# A minibinder against a DUF306 protein from Tepidicaulis

A proline, flanked by a glycine and a methionine, marks this site on the target, a DUF306 domain-containing protein from Tepidicaulis. Its ring offers a small nonpolar surface, while its neighbours offer backbone hydrogen bonds.

Target sequence: MKYAPLIAALFLLAACEPSASTENGADPSVLYEKKWLVTDVNGKPVSEESEAAFTFTESGRYGGNAGCNSLSGKAHFDGAEVRLDPGPMTKMACPDPFMAQEQAVIAALAATKTWEAEDGVLLFKDADGEPAIRFKAAPPAPASQSPYKDQ

Starting minibinder, 69 residues: MKISDNMEVLSFLLYRKDGERYVDAYVRRKGELQIMRPVPLIYDPEAFDNPDQVVEDVVELLKFIVANE

A model of the two together, with the target as the first chain:
């Protein structure tokens, strides 16, 4: 009786590396020297008039406008983990919705535990993995349109 | 101290009032003298008793303000 050993197991498909799967950002240098416009807080879009935007520096700082006041602090990145320590903030009054948006932005930054970035979108997530705050990279300054409109 | 072409920090005044901590930054901004009053959101109370650290933190805030204008 002839026993044929299973030789087909030698065609291990090299584990398909999931090249198109969801990726978490691990290198915060992709964030540096860009203006990150806030688009959503706790899964809700910010108002169309919002100017909320933040910058992250290689020196481990962050800062910008939370919708009304400006604030800064320290950003501690460790792989996909991040902690945003608060620092000083300006103190002025703005009309709603900007005061309420500011409070929501501040709370979302404080809740942040992890981050990911892809295709000019930055997402901070809370301890449950739910969206805390989402940004888009400000577009690069476009080449100016032709100033001569008759051409 | 110049932070940008449009902002020069002249001095700081650190003080307490009604249990709250205040910093007044005296700046020349776009040629005009202004007082900017940052207040820490959540701040280690002991850090506020370190004037050099408070000044550094406020200078960094002012840099972000100018960068986002």
């Amino acid at each position: 009786m002839k026993y044929a050993p299973l030789i087909a197991a030698l065609f291990l498909l090299a584990a398909c590396e999931p090249s198109a799967s969801t990726e978490n950002g691990a290198d915060p240098s992709v964030l540096y020297e860009k203006k990150w416009l806030v688009t959503d807080v706790n899964g809700k879009p910010v108002s169309e008039e919002s100017e909320a935007a933040f910058t992250f520096t290689e020196s481990g700082r962050y800062g910008g406008n939370a919708g009304c006041n400006s604030l800064s602090g320290k950003a501690h990145f460790d792989g996909a983990e991040v902690r945003l320590d608060p620092g000083p903030m300006t103190k002025m009054a703005c009309p709603d919705p900007f005061m309420a948006q500011e409070q929501a932005v501040i709370a979302a930054l404080a809740a942040t535990k992890t981050w990911e970035a892809e295709d000019g979108v930055l997402l901070f997530k809370d301890a449950d993995g739910e969206p805390a705050i989402r940004f888009k990279a400000a577009p690069p300054a476009p080449a100016s349109q032709s100033p001569y409109k008759d051409q | 101290m110049k932070i940008s072409d449009n902002m020069e920090v002249l001095s700081f005044l650190l003080y307490r009032k009604d249990g709250e901590r205040y910093v007044d930054a005296y700046v020349r901004r776009k040629g005009e003298l202004q007082i900017m009053r940052p207040v820490p959101l959540i701040y280690d109370p002991e850090a506020f008793d370190n004037p050099d650290q408070v000044v550094e933190d406020v200078v960094e805030l002012l840099k972000f303000i100018v960068a986002n204008e």

All structures and binding outcomes here are computed, not measured. Initially, binder Val39 and Leu41 pair with the backbone of target Met89 and Gly87, on either side of that proline, Pro88. The binder's helix lies across nearby target strands carrying Arg61, Ser70 and Ser72. Each step mutates the reference, the best design so far, and only improvements are carried forward.

## The helix face and the neighbouring loop

Upon p.Leu61Asn, the complex is predicted to form less readily. Binder Leu61 rests against target Ser70, Leu71, Ser72, Pro88 and Met89, whereas the variant cannot be placed reliably. The starting interface probably depends on this nonpolar packing.

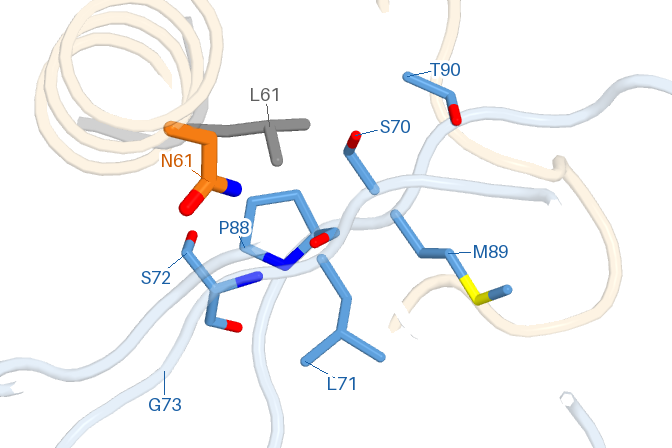
Mutation p.Leu61Asn overlaid on the reference pose, with the old side chain gray, the new one orange, and target residues including Ser70, Ser72 and Pro88 blue. The close-ups each come from a single predicted structure, whose polar contacts are dashed; the text goes by what most predictions agree on, which may be fewer bonds.

Mutation p.Ile42Pro yields a binder expected to grip the target less firmly than the reference. Binder Ile42 leans on target Pro86 from a loop, and the variant has no dependable pose. Proline restricts the backbone, which may be costly in this setting.

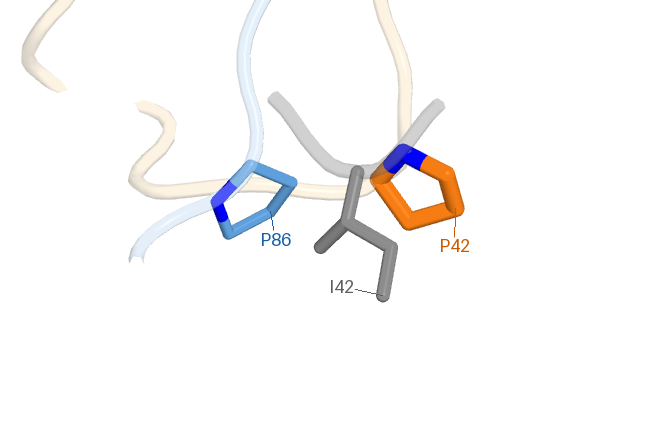
Mutation p.Ile42Pro beside target Pro86.

After p.Leu61Tyr, the binder is predicted to bind more loosely. The leucine's contacts give way to an uncertain arrangement, perhaps because a long, rigid phenol fits poorly between target Ser72 and Met89.

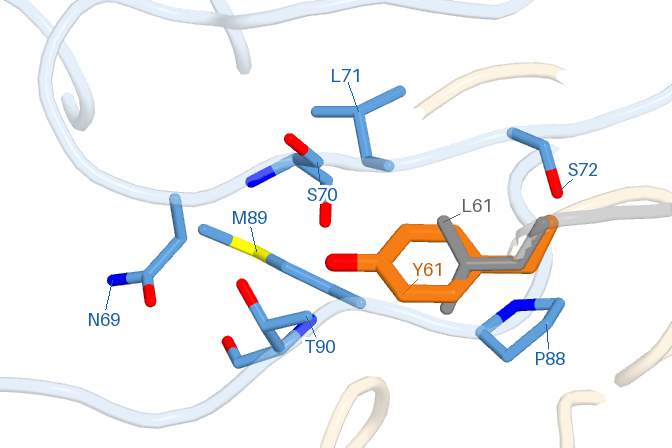
Mutation p.Leu61Tyr overlaid on the reference pose, near target Ser70, Ser72, Pro88 and Met89.

## The charged rim and the supporting framework

In the model, p.Gln53Asp leaves binding essentially unchanged. Binder Gln53, in the helix, only grazes target Lys74, and aspartate finds no lasting partner despite its complementary charge. The pose shifts and binder Asp57 gains a hydrogen bond to target Ser72, without evident benefit.

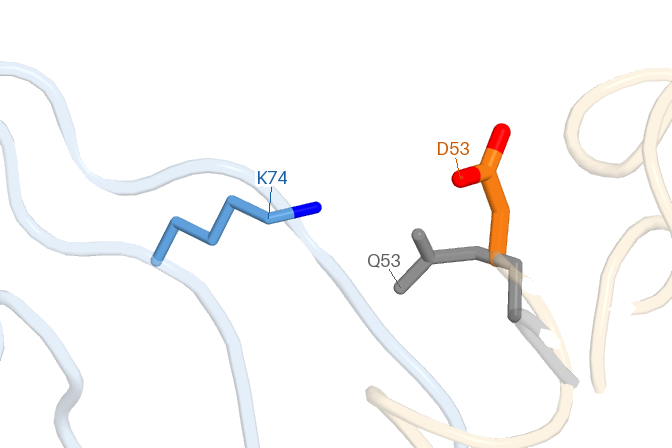
Mutation p.Gln53Asp beside target Lys74.

Mutation p.Tyr22Glu is predicted to make the binder neither tighter nor looser. Tyr22, on the binder's third strand, brushes target Lys91. Glutamate could in principle pair with that lysine, but it holds no steady contact.

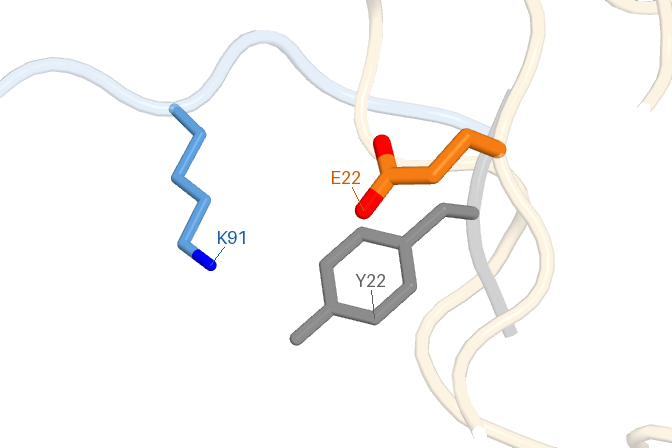
Mutation p.Tyr22Glu beside target Lys91.

Upon p.Tyr22Asp, the modelled complex forms about as readily. The shorter acid also gives up the glancing contact with target Lys91, suggesting that this position contributes little to the starting interface.

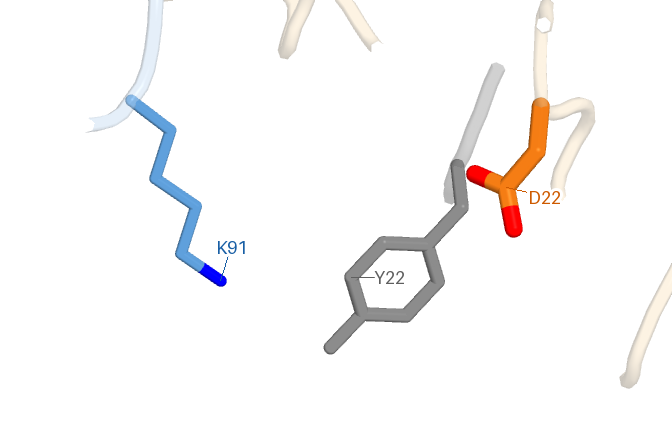
Mutation p.Tyr22Asp beside target Lys91.

Mutation p.Glu60Asp yields a binder expected to grip about as firmly as the reference. Binder Glu60 lies against target Arg61, and aspartate keeps that contact while adding a salt bridge. The arginine already pairs with binder Glu56 and Asp57, so another partner may add little.

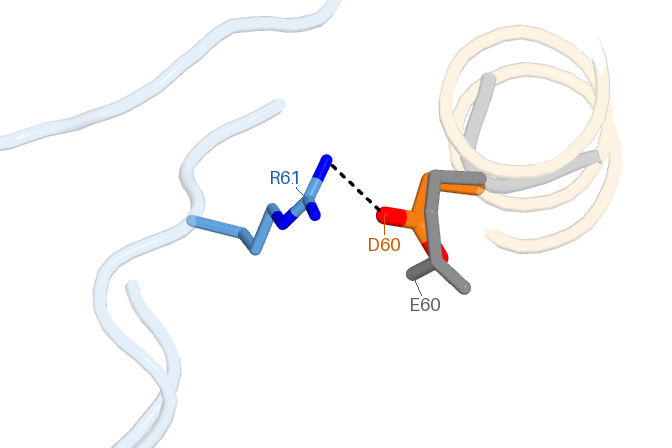
Mutation p.Glu60Asp beside target Arg61.

After p.Glu56Lys + p.Leu61Asn, predicted binding is looser. No reliable pose emerges. Lysine puts a positive charge where binder Glu56 pairs with target Arg61, and asparagine removes the leucine's packing. Since p.Leu61Asn alone already harms this reference, the cost of the charge reversal is unknown.

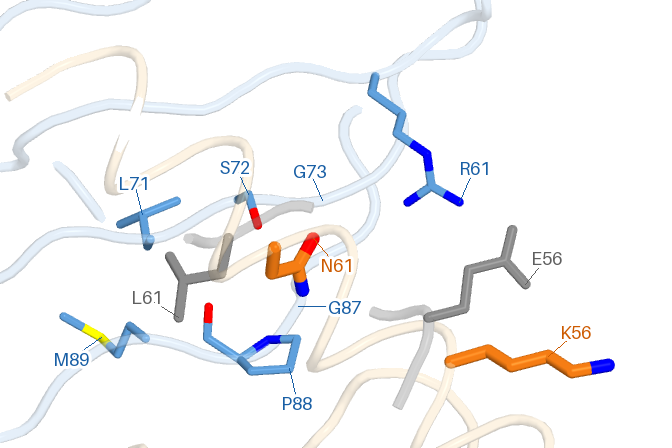
Mutations p.Glu56Lys + p.Leu61Asn with target residues including Arg61, Ser72, Pro88 and Met89.

Mutation p.Ala25Val leaves computed binding much as it is. Neither side chain engages the target from this spot on the binder's third strand, and the extra bulk seems tolerated. The starting design remains the reference.

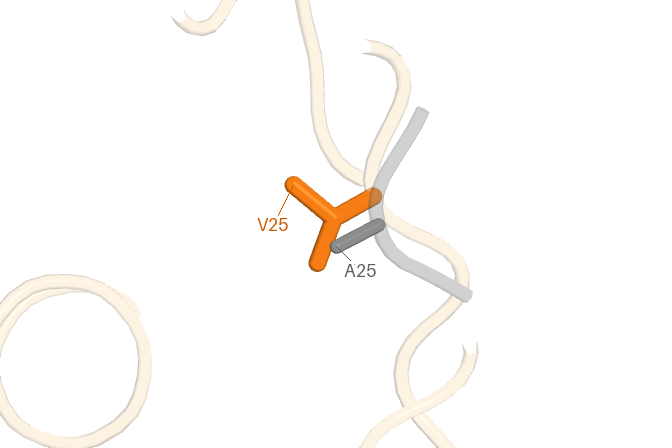
Mutation p.Ala25Val, with no target residue near enough to draw.

## The paired strand

Mutation p.Pro38Phe is predicted to make a tighter binder. Pro38, on the binder's fourth strand, only skims target Pro88, Met89 and Thr90, whereas phenylalanine settles against the latter two. Binder Arg37 also gains a backbone hydrogen bond with target Lys91, and both it and binder Tyr22 now pack against that lysine. Proline is poorly suited to regular strands, so the gain may reflect better backbone geometry as well as a larger surface. This variant becomes the reference.

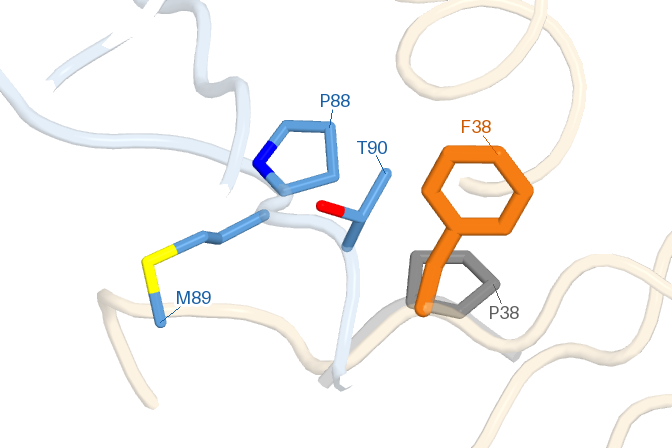
Mutation p.Pro38Phe beside target Pro88, Met89 and Thr90.

Upon p.Pro40Tyr, the complex is predicted to form more readily. Binder Pro40 scarcely reaches target Gly87 and Pro88, but tyrosine rests on Pro88. Binder Phe38 now meets the same ring, although binder Arg37 loses its packing against target Lys91. Aromatic faces associate well with the ring hydrogens of proline, a plausible source of the gain. Tyr40 joins Phe38 in the reference.

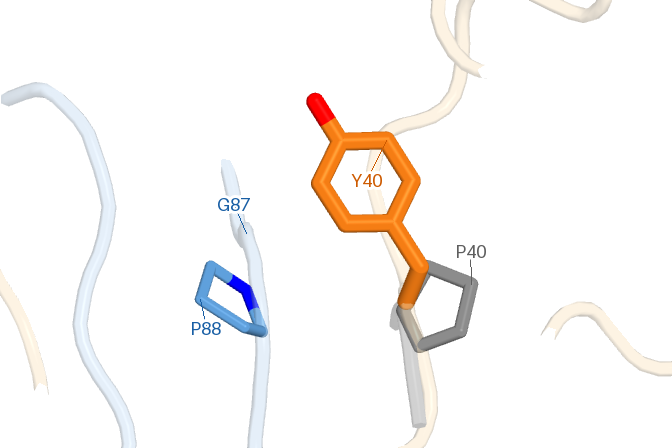
Mutation p.Pro40Tyr beside target Gly87 and Pro88.

## Around the target's serines and prolines

The pair p.Arg29Tyr + p.Leu61Asn yields a binder expected to grip more firmly than the reference. Binder position 29, on the third strand, has no steady target contact before or after. Binder Asn61 trades the leucine's broad packing for hydrogen bonds to the side chains of target Ser70 and Ser72 and the backbone of target Ser70 and Pro88, while still lying against both serines.

The same asparagine is unfavorable in the starting design. One inference is that the remodelled strand now holds the binder steadily enough for an amide to satisfy its directional bonds. However, no step isolates Tyr29, which could act through the binder's fold, so neither mutation earns the credit alone. Both are kept.

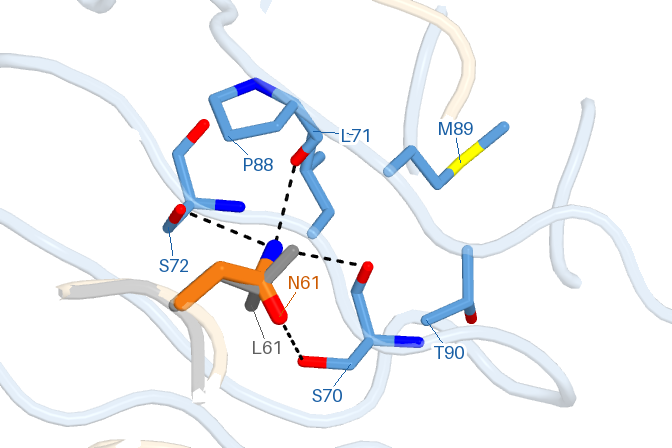
Mutation p.Leu61Asn among target residues including Ser70, Ser72 and Pro88.

After p.Ile42Pro, the binder is predicted to bind tighter. In this reference, binder Ile42 only brushes target Pro86 and Gly87, while proline nestles against both. The contrast with the earlier step suggests that the intervening mutations alter how the loop sits, leaving isoleucine little to do and making proline acceptable. Pro42 is carried forward.

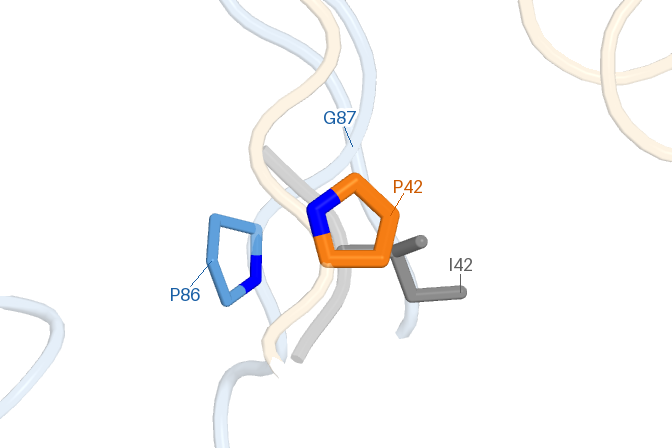
Mutation p.Ile42Pro beside target Pro86 and Gly87.

Mutation p.Asp57Pro greatly weakens predicted binding. Proline preserves the contact with target Pro88 but forfeits the salt bridge to target Arg61. Binder Val39 and Leu41 also lose their packing against target Met89, and Leu41 loses its backbone bond to target Gly87. Lacking an amide hydrogen, proline probably distorts the helix and unsettles the adjoining strand and loop.

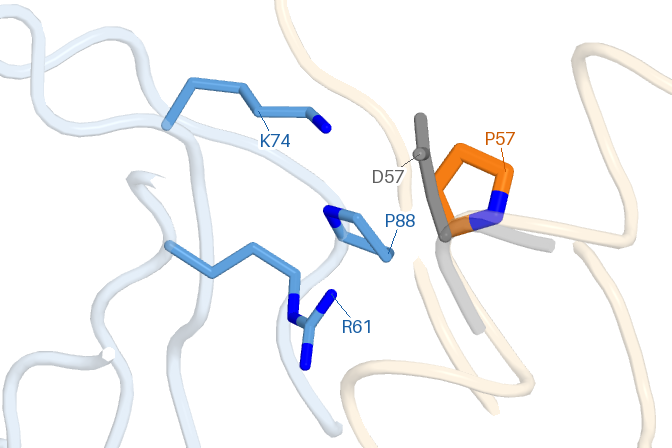
Mutation p.Asp57Pro with target Arg61, Lys74 and Pro88.

Mutation p.Pro42Asp is expected to make the binder neither tighter nor looser. Aspartate only grazes target Pro86 and Gly87, while binder Asn61 gains packing against target Pro88. That gain may compensate, or the earlier benefit at position 42 may owe more to removing isoleucine than to adding proline. The reference keeps Pro42.

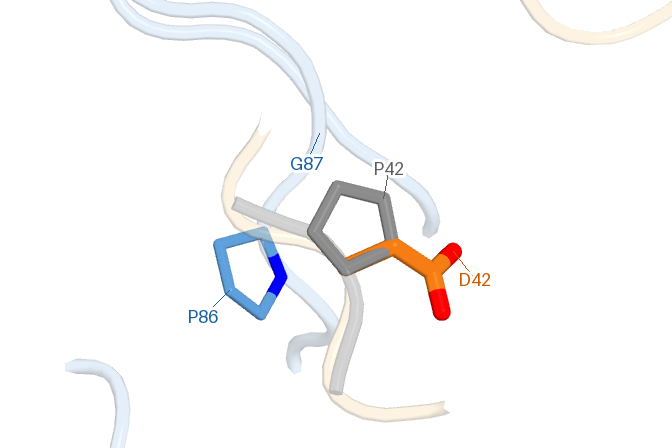
Mutation p.Pro42Asp beside target Pro86 and Gly87.

## The flanks of the site

Upon p.Phe38Arg + p.Pro42Ile, the modelled complex forms far less readily. The variant cannot be positioned with confidence. It replaces the aromatic ring covering target Pro88, Met89 and Thr90 with a flexible, charged chain, and undoes the favorable loop mutation beside target Pro86. Both changes may contribute, in unknown shares.

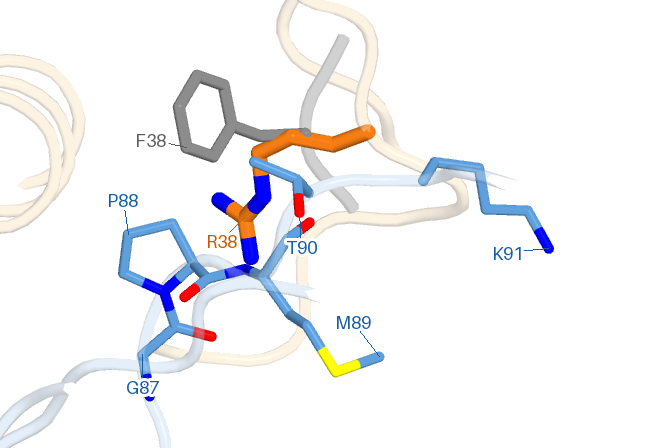
Mutation p.Phe38Arg overlaid on the reference pose, along target Gly87 to Lys91.

Mutation p.Asn68Gln yields a binder predicted to grip about as firmly as the reference. Near the helix end, binder Asn68 lightly touches target Lys35 and Gly64, and glutamine touches target Ala53 and Gly64 just as lightly. The longer amide apparently exchanges one marginal contact for another, and it is not retained.

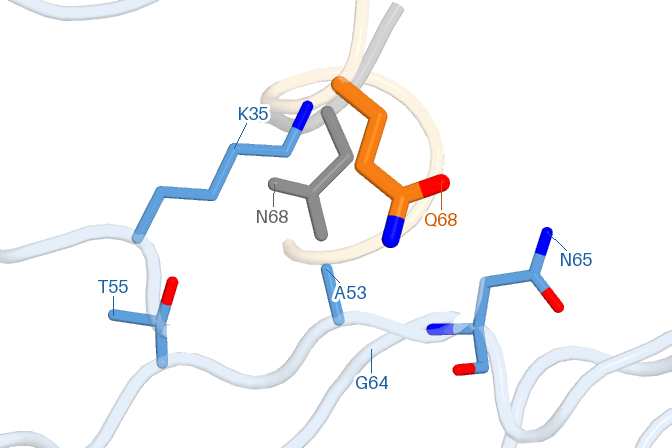
Mutation p.Asn68Gln near target Lys35, Ala53 and Gly64.

## The interface as a whole

The best design carries p.Arg29Tyr + p.Pro38Phe + p.Pro40Tyr + p.Ile42Pro + p.Leu61Asn. Its predicted binding is far better than that of the starting design, and its interface is modelled with confidence.

Final sequence: MKISDNMEVLSFLLYRKDGERYVDAYVRYKGELQIMRFVYLPYDPEAFDNPDQVVEDVVENLKFIVANE

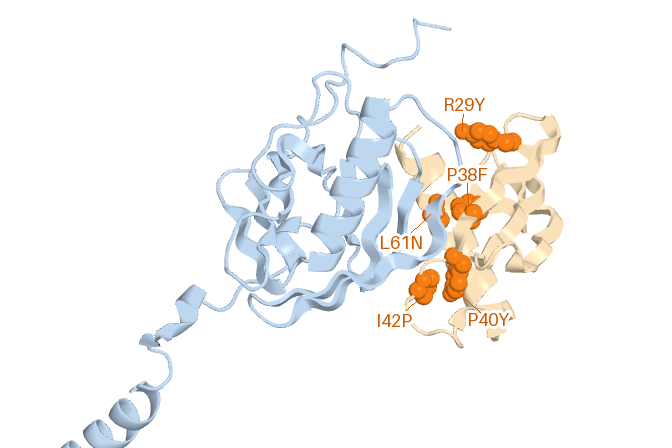
The final complex, with the target pale blue, the binder pale orange, and side chains that differ from the start as orange spheres.

The predictions favor a binder whose residues 37, 39 and 41 pair with the backbone of target Lys91, Met89 and Gly87. Between them, aromatic side chains at binder positions 38 and 40 cover target Pro88 to Thr90. With the other retained mutations present, position 42 does better with proline than isoleucine, and aspartate serves about as well as proline.

On the binder's helix, the favored design has acids at 56 and 57 facing target Arg61, phenylalanine at 64 over target Thr57, Tyr62 and Gly63, and a medium-sized residue at 61. Leucine suits that position in the starting design, while hydrogen-bonding asparagine is favored in the company of Tyr29, Phe38 and Tyr40.

The predictions discourage proline at binder positions 38, 40 and 57, tyrosine at 61 in the starting context, and arginine at 38 combined with isoleucine at 42. Extra acids at the rim bring no evident gain, whereas close packing along the target's proline-bearing strand accompanies most of the predicted improvements.